Shaping a nanobody against the ribosomal processing protease Prp

Let us begin with a histidine near the start of the target's chain, set in a strand where the nanobody's CDR2 loop gathers around it. Our target is the ribosomal processing cysteine protease Prp from Eubacteriales. Structures and outcomes alike are computed here, so a prediction, not an assay, decides each verdict.

The target sequence: MIHTVVFRDQEDRVRGFHISGHAGYGQAGEDVVCAAVSMLAINTANAIERLAEDRFSMTADDEKGDMLYSVEGIPSREASLLLEALVLGLEGMADDENYAEYIDLTFQEV

The starting nanobody: QVQLVESGGGLVQPGGSLRLSCAASGITSKYLIMGWYRQAPGKQRELVARSLTERSAEYADSVKGRFTISRDNDKSTVYLQMNSLKPEDTAVYYCNIEVYDLDELSEDESWGQGTQVTVSS

Folding the sequences together gives this model.
């Protein structure tokens, strides 16, 4: 199962996310969800870096499939839009009957 | 500085139960990952369980259905309920806390001293 945690502040702004994965390789459905979540997260980070001016922190552990991403301070309009687009994608997978058993999505107030 | 106090280890028979606890102090961050790792002699330290939020937890395949991680955020304490213990569960169990400060963009990791769990006849 892929675990996704989205950070929202008291103003309901997306401040970042944490993705952690399974320890092994197994079911084809899990592999598809893992690849989809990874591409969505990487694209979001790259898009903020290239299309917004926000400072950010990103830590990745390739052996664990662990990724932590956060923007510094209050997100810009551009970063907020891109982070909300990430949330839309994650919600779409978590609500899809074909993928829901492979992905967990939770929100953490920060 | 984060400080961890572990308790609950010991000697039990196969099929028995133990509950580990780990109390953390010195934490001001709003995002904590709290978990348990274990290390058997001659082996690498391995994940047992991680509590990602109050509602989301990650388990090693070898312990799913037998072990339950839980947390009390008011006490900054994480628990590991270990049921149906097997000799293969014999190891030193370490509490681990990852602290993420999103305002300062910082992360830190703390480990307990370890508590021995022995499953033997």
């Amino acid at each position: 199962m892929i675990h996704t945690v989205v950070f929202r502040d008291q103003e309901d702004r997306v401040r970042g996310f944490h993705i952690s994965g399974h320890a092994g390789y197994g079911q084809a459905g899990e592999d598809v969800v893992c690849a989809a979540v990874s591409m969505l997260a990487i694209n979001t980070a790259n898009a903020i870096e290239r299309l917004a001016e926000d400072r950010f922190s990103m830590t990745a552990d390739d052996e664990k499939g662990d990724m932590l991403y956060s923007v510094e301070g209050i997100p810009s309009r551009e970063a907020s839009l891109l982070l909300e687009a990430l949330v839309l994608g994650l919600e779409g997978m978590a609500d899809d009957e074909n993928y829901a058993e492979y992905i967990d999505l939770t929100f953490q107030e920060v | 500085q984060v400080q961890l106090v572990e308790s609950g280890g010991g000697l039990v028979q196969p099929g028995g139960s133990l509950r580990l606890s780990c109390a953390a102090s010195g934490i001001t961050s709003k995002y904590l990952i709290m978990g348990w790792y274990r290390q058997a002699p001659g082996k690498q330290r391995e994940l047992v369980a991680r509590s990602l939020t109050e509602r989301s937890a990650e388990y090693a395949d070898s312990v799913k259905g037998r072990f339950t991680i839980s947390r009390d955020n008011d006490k900054s304490t994480v628990y590991l309920q270990m049921n149906s213990l097997k000799p293969e569960d014999t190891a030193v169990y370490y509490c681990n806390i990852e602290v993420y400060d999103l305002d300062e963009l910082s992360e830190d990791e703390s480990w307990g001293q370890g508590t021995q769990v022995t499953v033997s006849s």

That histidine is target H3. Each variant is built on and compared with the best design so far, which we call the template. Swaps are always in the binder.

1. We start with R50S+L102F+D103E+E107T. R50 forms a salt bridge with target D66, and D103 with target R15; L102 rests on target F7 and V110, and E107 hydrogen-bonds to target T59. Predicted affinity falls far below the template's. No reliable binding pose emerges, and we cannot assign the loss to any one swap.

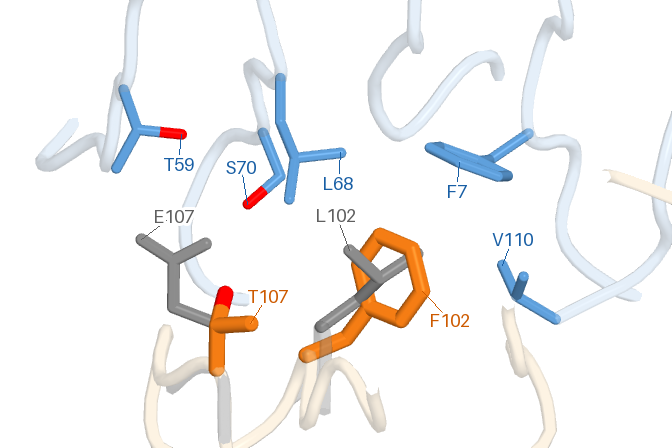
L102F and E107T are shown near target F7, T59 and V110, with old side chains gray, new ones orange and target residues blue. Only one of the repeated predictions is pictured each time, with dashes for its possible hydrogen bonds; the text counts only contacts that most of the models share.

2. Next comes L52Y+S56N. L52 lies against target H3, while S56 hydrogen-bonds to target H3 and D104. This is predicted to be a much poorer binder than the template. It cannot be placed with confidence, perhaps because larger side chains crowd the histidine.

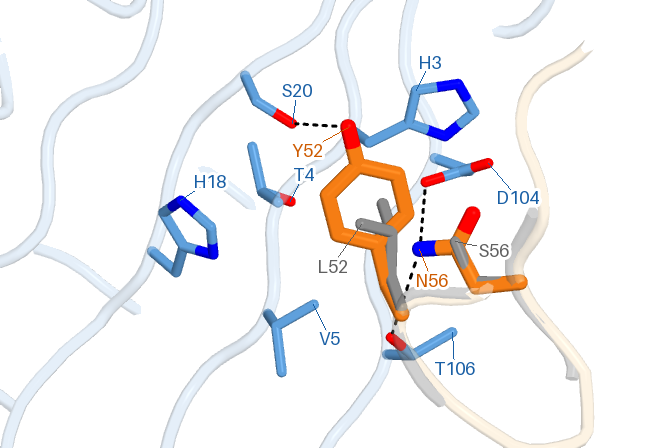
S56N and L52Y appear with target H3, V5, H18 and D104.

3. Now take S56Y alone, replacing the serine that bonds to target H3 and D104. The change badly hurts predicted binding. Again the pose is uncertain. Tyrosine keeps a hydroxyl but carries it beyond a bulky ring, probably too far out to serve the same partners.

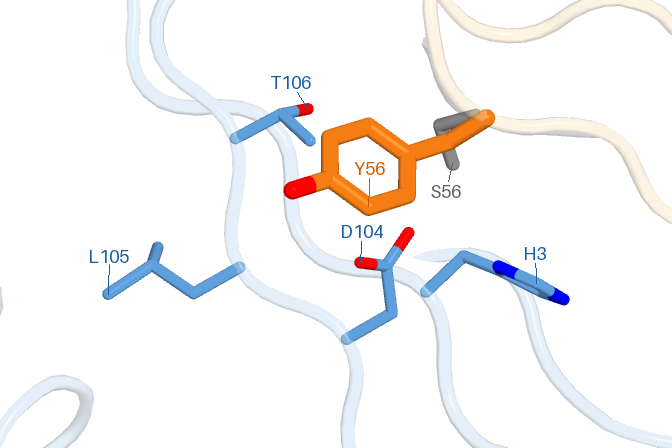
S56Y is laid onto the earlier pose beside target H3, D104 and T106.

4. Here we examine L105E, at a leucine touching target F56, S57, S70 and E72. Modelled binding is essentially unaffected, and the template stays. The glutamate only grazes target S57, which suggests that the leucine's packing contributes little in this arrangement of CDR3.

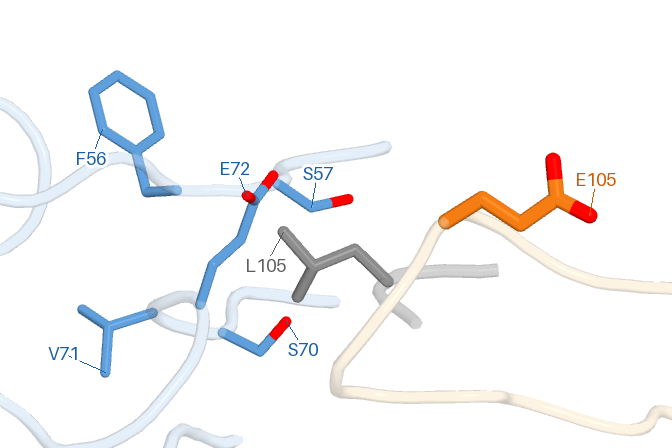
L105E is shown with target F56, S57, S70 and E72.

5. Consider Y31T+R50F+A57S+L105F. Y31 covers target V5, F7, H18 and Q108, hydrogen-bonding to that histidine; R50 pairs with target D66, A57 brushes target H3, and L105 lies by target S57 and S70. The swaps render the binder far weaker in the prediction. No dependable pose results. Losing the tyrosine ring or the salt bridge could be responsible, but neither is tested alone here.

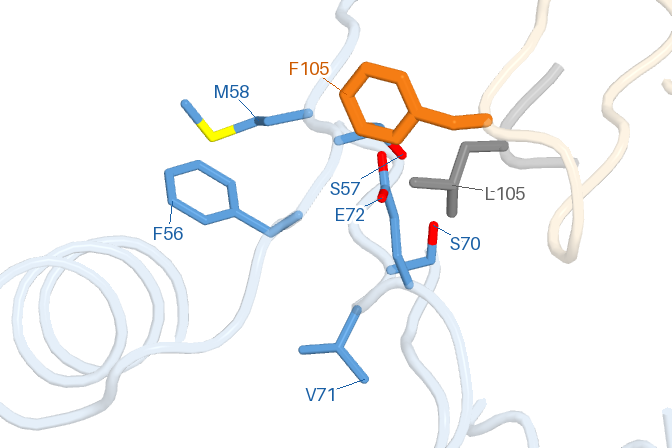
L105F appears beside target F56, S57, M58 and S70.

6. L102R puts a charge where leucine meets target F7 and V110. Against the target, this variant shows a loss in computed affinity. The arginine keeps target V110 but trades F7 for R15, while binder T53 gains contact with target T106. Leaving an aromatic surface to sit beside another positive charge is the likely cost.

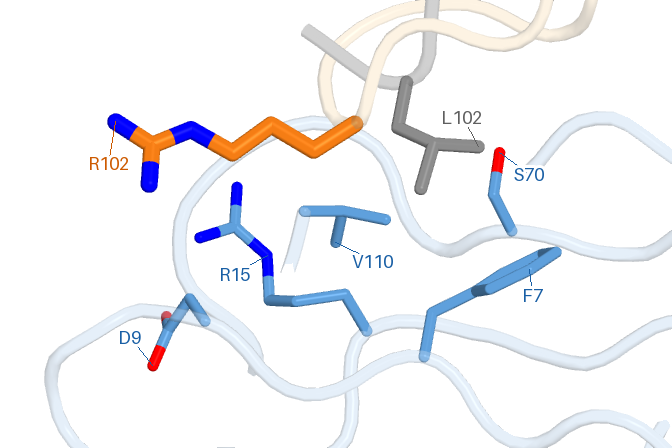
L102R is shown among target F7, R15 and V110.

7. L102I moves the branch point of that same side chain on target F7 and V110. Predicted affinity improves, and this becomes the template. Isoleucine touches the same partners, so the contacts alone do not explain the gain. Its shape may fit better, or branching near the backbone may steady the loop.

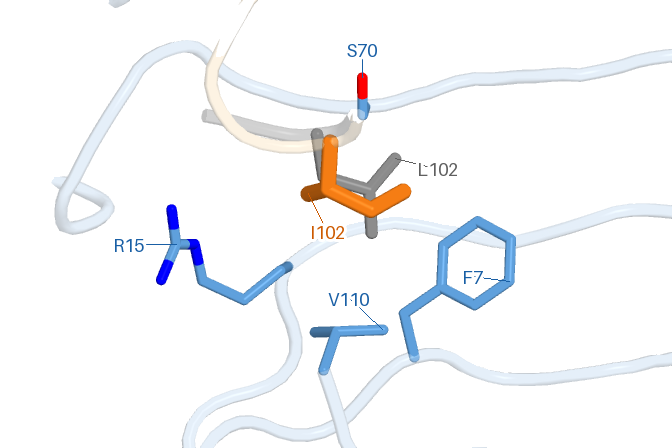
L102I appears with target F7, R15, S70 and V110.

8. E104G removes a CDR3 glutamate that has no lasting target contact. The prediction is a better binder, and we carry it forward. Glycine only skims target S57, S70 and E72, but the I102 backbone now hydrogen-bonds to target S70, and L105 exchanges target E72 for M58 and L68. Meanwhile, I33 leaves target H18, and E107 loses its bond to target T59. Glycine's flexibility probably lets the loop settle differently, and removing an acid near target E72 may also help.

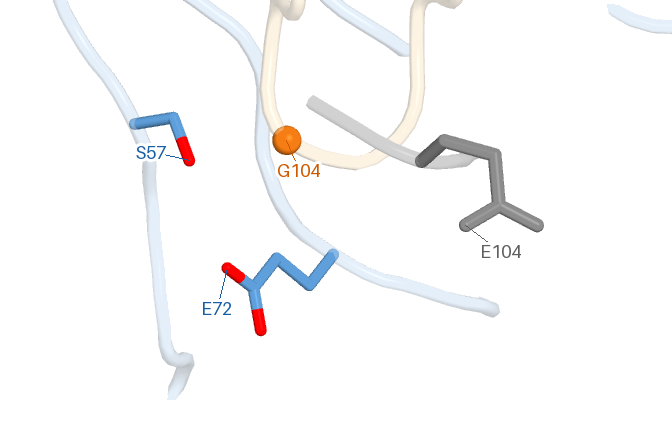
E104G is shown near target S57 and E72, with the old binder laid onto the new pose.

9. Now we try I102L+G104E+L105I+D108E. I102 holds target F7, V110 and S70, G104 skims the surface, L105 spans target S57, M58 and L68 through S70, and D108 has no regular partner. The combination sharply hurts predicted binding. L102 keeps the packing without the backbone bond, I105 meets only target S57 and E72, and neither glutamate engages. Y31 also loses target Q108, and R50 its bond to target S20. Undoing two favorable swaps plausibly accounts for part of the drop.

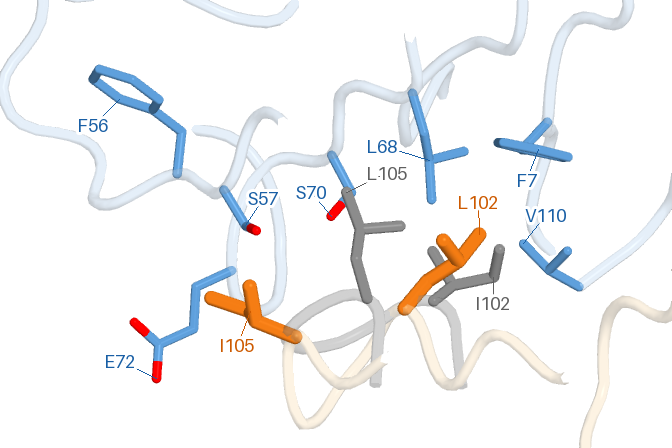
L105I and I102L appear with target F7, S57, E72 and V110.

10. Here we examine R55E+A57L+E58S+S106T. R55 grazes target T106 and F107, the A57 backbone bonds to target H3, E58 touches target H3 and bonds to target S20, and S106 has no steady partner. Modelled binding is enhanced, and all four swaps enter the template. E55 brushes target D104 and T106, L57 brushes target H3, S58 lies against it, and binder T106 stays free. L52 gains target H18, but with hydrogen bonds also lost, the contacts offer no clear explanation.

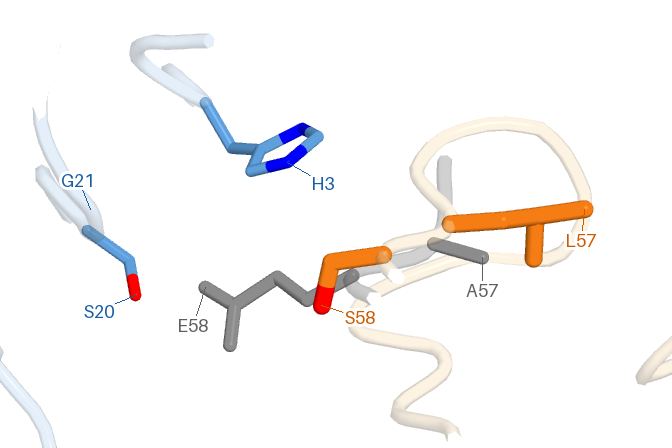
E58S and A57L are shown beside target H3, S20 and G21.

11. I102N replaces the isoleucine that sits on target F7 and V110 and bonds through its backbone to target S70. The swap renders the binder much less potent at binding, as predicted. We get no trustworthy pose. Asparagine is similar in size but polar, so this patch probably needs a hydrophobic partner.

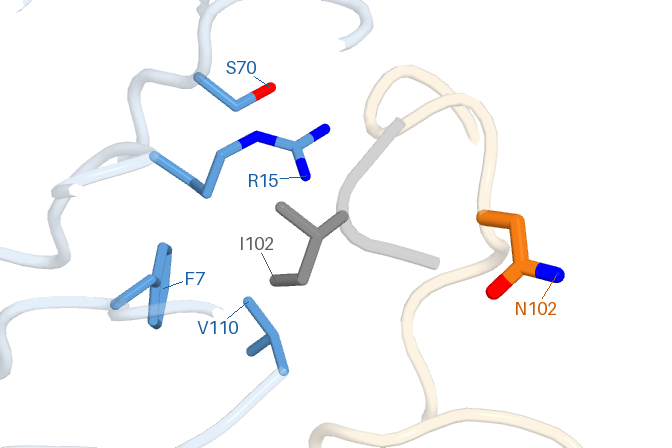
I102N is laid onto the earlier pose near target F7, S70 and V110.

12. S56I alters the serine hydrogen-bonded to target H3. This variant shows a large loss in computed affinity. Its placement is unresolved. Together with the tyrosine result, this suggests a tight space suited to a small hydrogen-bonding side chain.

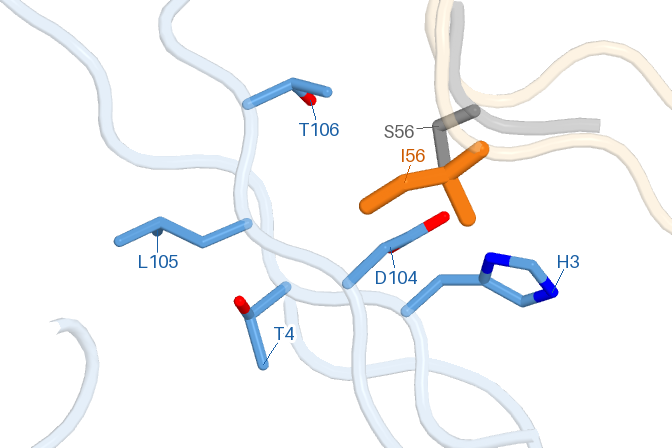
S56I is laid onto the earlier pose near target H3, D104 and T106.

13. R50H shortens an arginine that bonds to target S20, lies along target K64 despite their like charges, and pairs with target D66. Predicted affinity drops far below the template's. Histidine makes no lasting contact, E98 loses its salt bridge to target K64, and Y31 loses target Q108. Shorter and mostly neutral, histidine presumably supplies neither the reach nor the charge.

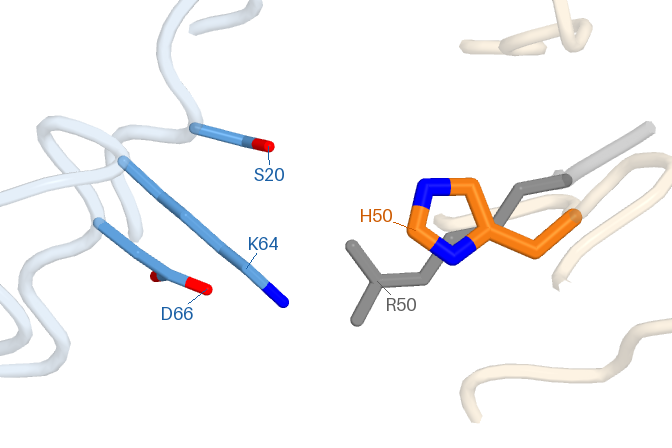
R50H appears with target S20, K64 and D66.

14. Next is V99S+E107H. V99 has no steady target contact, and E107 only brushes target K64. This is expected to be a better binder, and both swaps join the template. Neither new residue engages the target, yet Y31 gains target L68 and I102 gains target R15. The benefit may be indirect, through loop shape, and we cannot credit either swap alone.

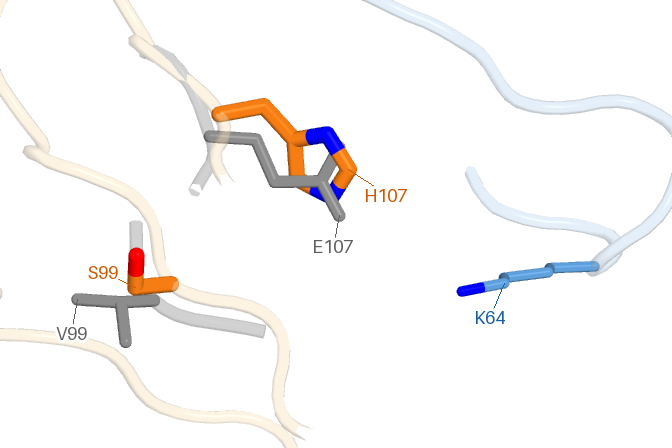
E107H and V99S are shown with target K64.

15. Take R50G+D103S. R50 contacts target S20, K64 and D66, while D103 pairs with target R15 and bonds to the backbone of target G73. The change greatly hurts modelled binding. Neither replacement holds a contact, E98 parts from target K64, and Y31 from target L68. This fits a need for arginine at position 50, while leaving the aspartate's own contribution unknown.

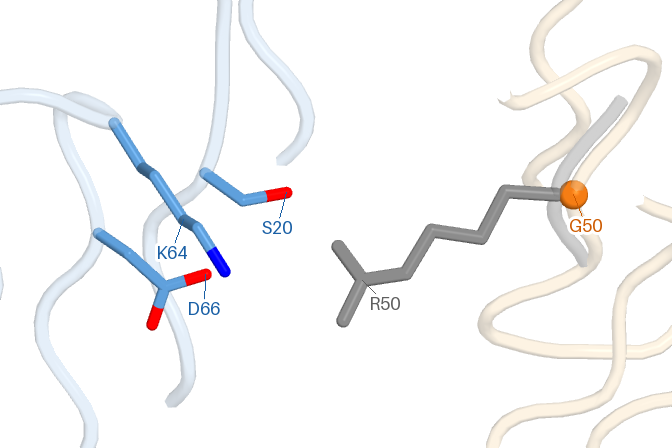
R50G appears beside target S20, K64 and D66.

16. Here we examine L52M+L57Y+N96D+L105V. L52 covers target H3, V5 and H18, L57 grazes target H3 and D104, N96 grazes target K64, and L105 spans target S57 through T59 and L68 through S70. Predicted binding is greatly diminished. M52 keeps only target H3, and V105 disengages; links from R50 to target S20, T53 to target T106 and I102 to target R15 also go. In return, D96 pairs with target K64, the Y57 backbone bonds to target H3, and Y100 reaches target F7 and S70. The lost packing may outweigh these additions.

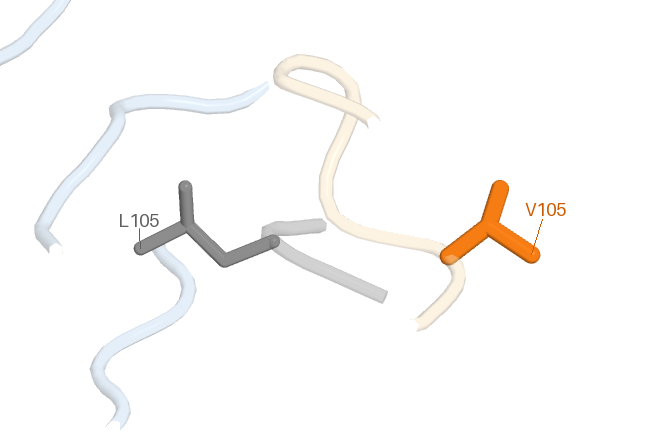
L105V is shown with the old binder laid onto the new pose and no target residue close enough to draw.

17. G104A adds a methyl group where glycine skims target S57, S70 and E72. It renders the binder weaker in the prediction. Alanine makes no steady contact. Y100 gains target F7 and S70, and L105 regains target E72, but Y31 loses target L68, L52 loses target H3, and T53 its bond to target T106. Since glycine outperforms both alanine and glutamate, backbone freedom probably matters here.

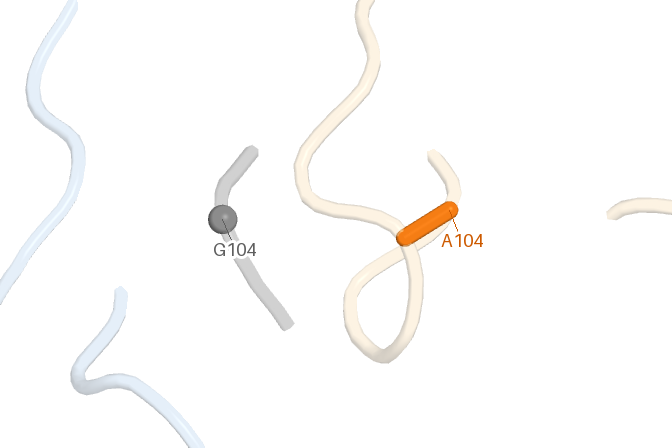
G104A is shown with the old binder laid onto the new pose, without any target residue in drawing range.

The best design is variant 14, which carries R55E+A57L+E58S+V99S+L102I+E104G+S106T+E107H. It is predicted to bind far better than the start, with a confidently modelled interface.

Its sequence: QVQLVESGGGLVQPGGSLRLSCAASGITSKYLIMGWYRQAPGKQRELVARSLTEESLSYADSVKGRFTISRDNDKSTVYLQMNSLKPEDTAVYYCNIESYDIDGLTHDESWGQGTQVTVSS

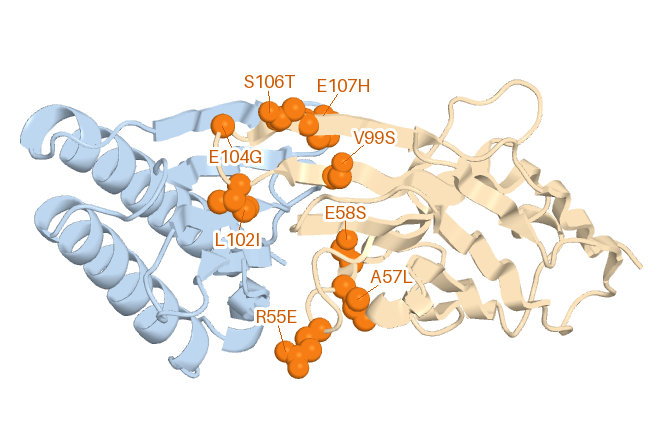
The final complex has the target in pale blue and the binder in pale orange, with side chains that differ from the start as orange spheres.

So what does this target want? In CDR2, the predictions favor a long, positive arginine at binder position 50, reaching target D66 and S20, and a small serine at 56, beside target H3 and D104. In CDR3, they favor a hydrophobic side chain at 102 over target F7 and V110, with isoleucine the best tried, and glycine at 104.

The favored interface also keeps binder Y31 and L52 over target V5 and H18, D103 against target R15, and L105 across target M58 and L68. The evidence there is softer: the first three changed only alongside other swaps, and position 105 tolerated glutamate before the neighboring glycine arrived. Above all, the predictions advise against shortening binder residue 50, adding bulk at 56, placing a polar or positive group at 102, or giving 104 a side chain.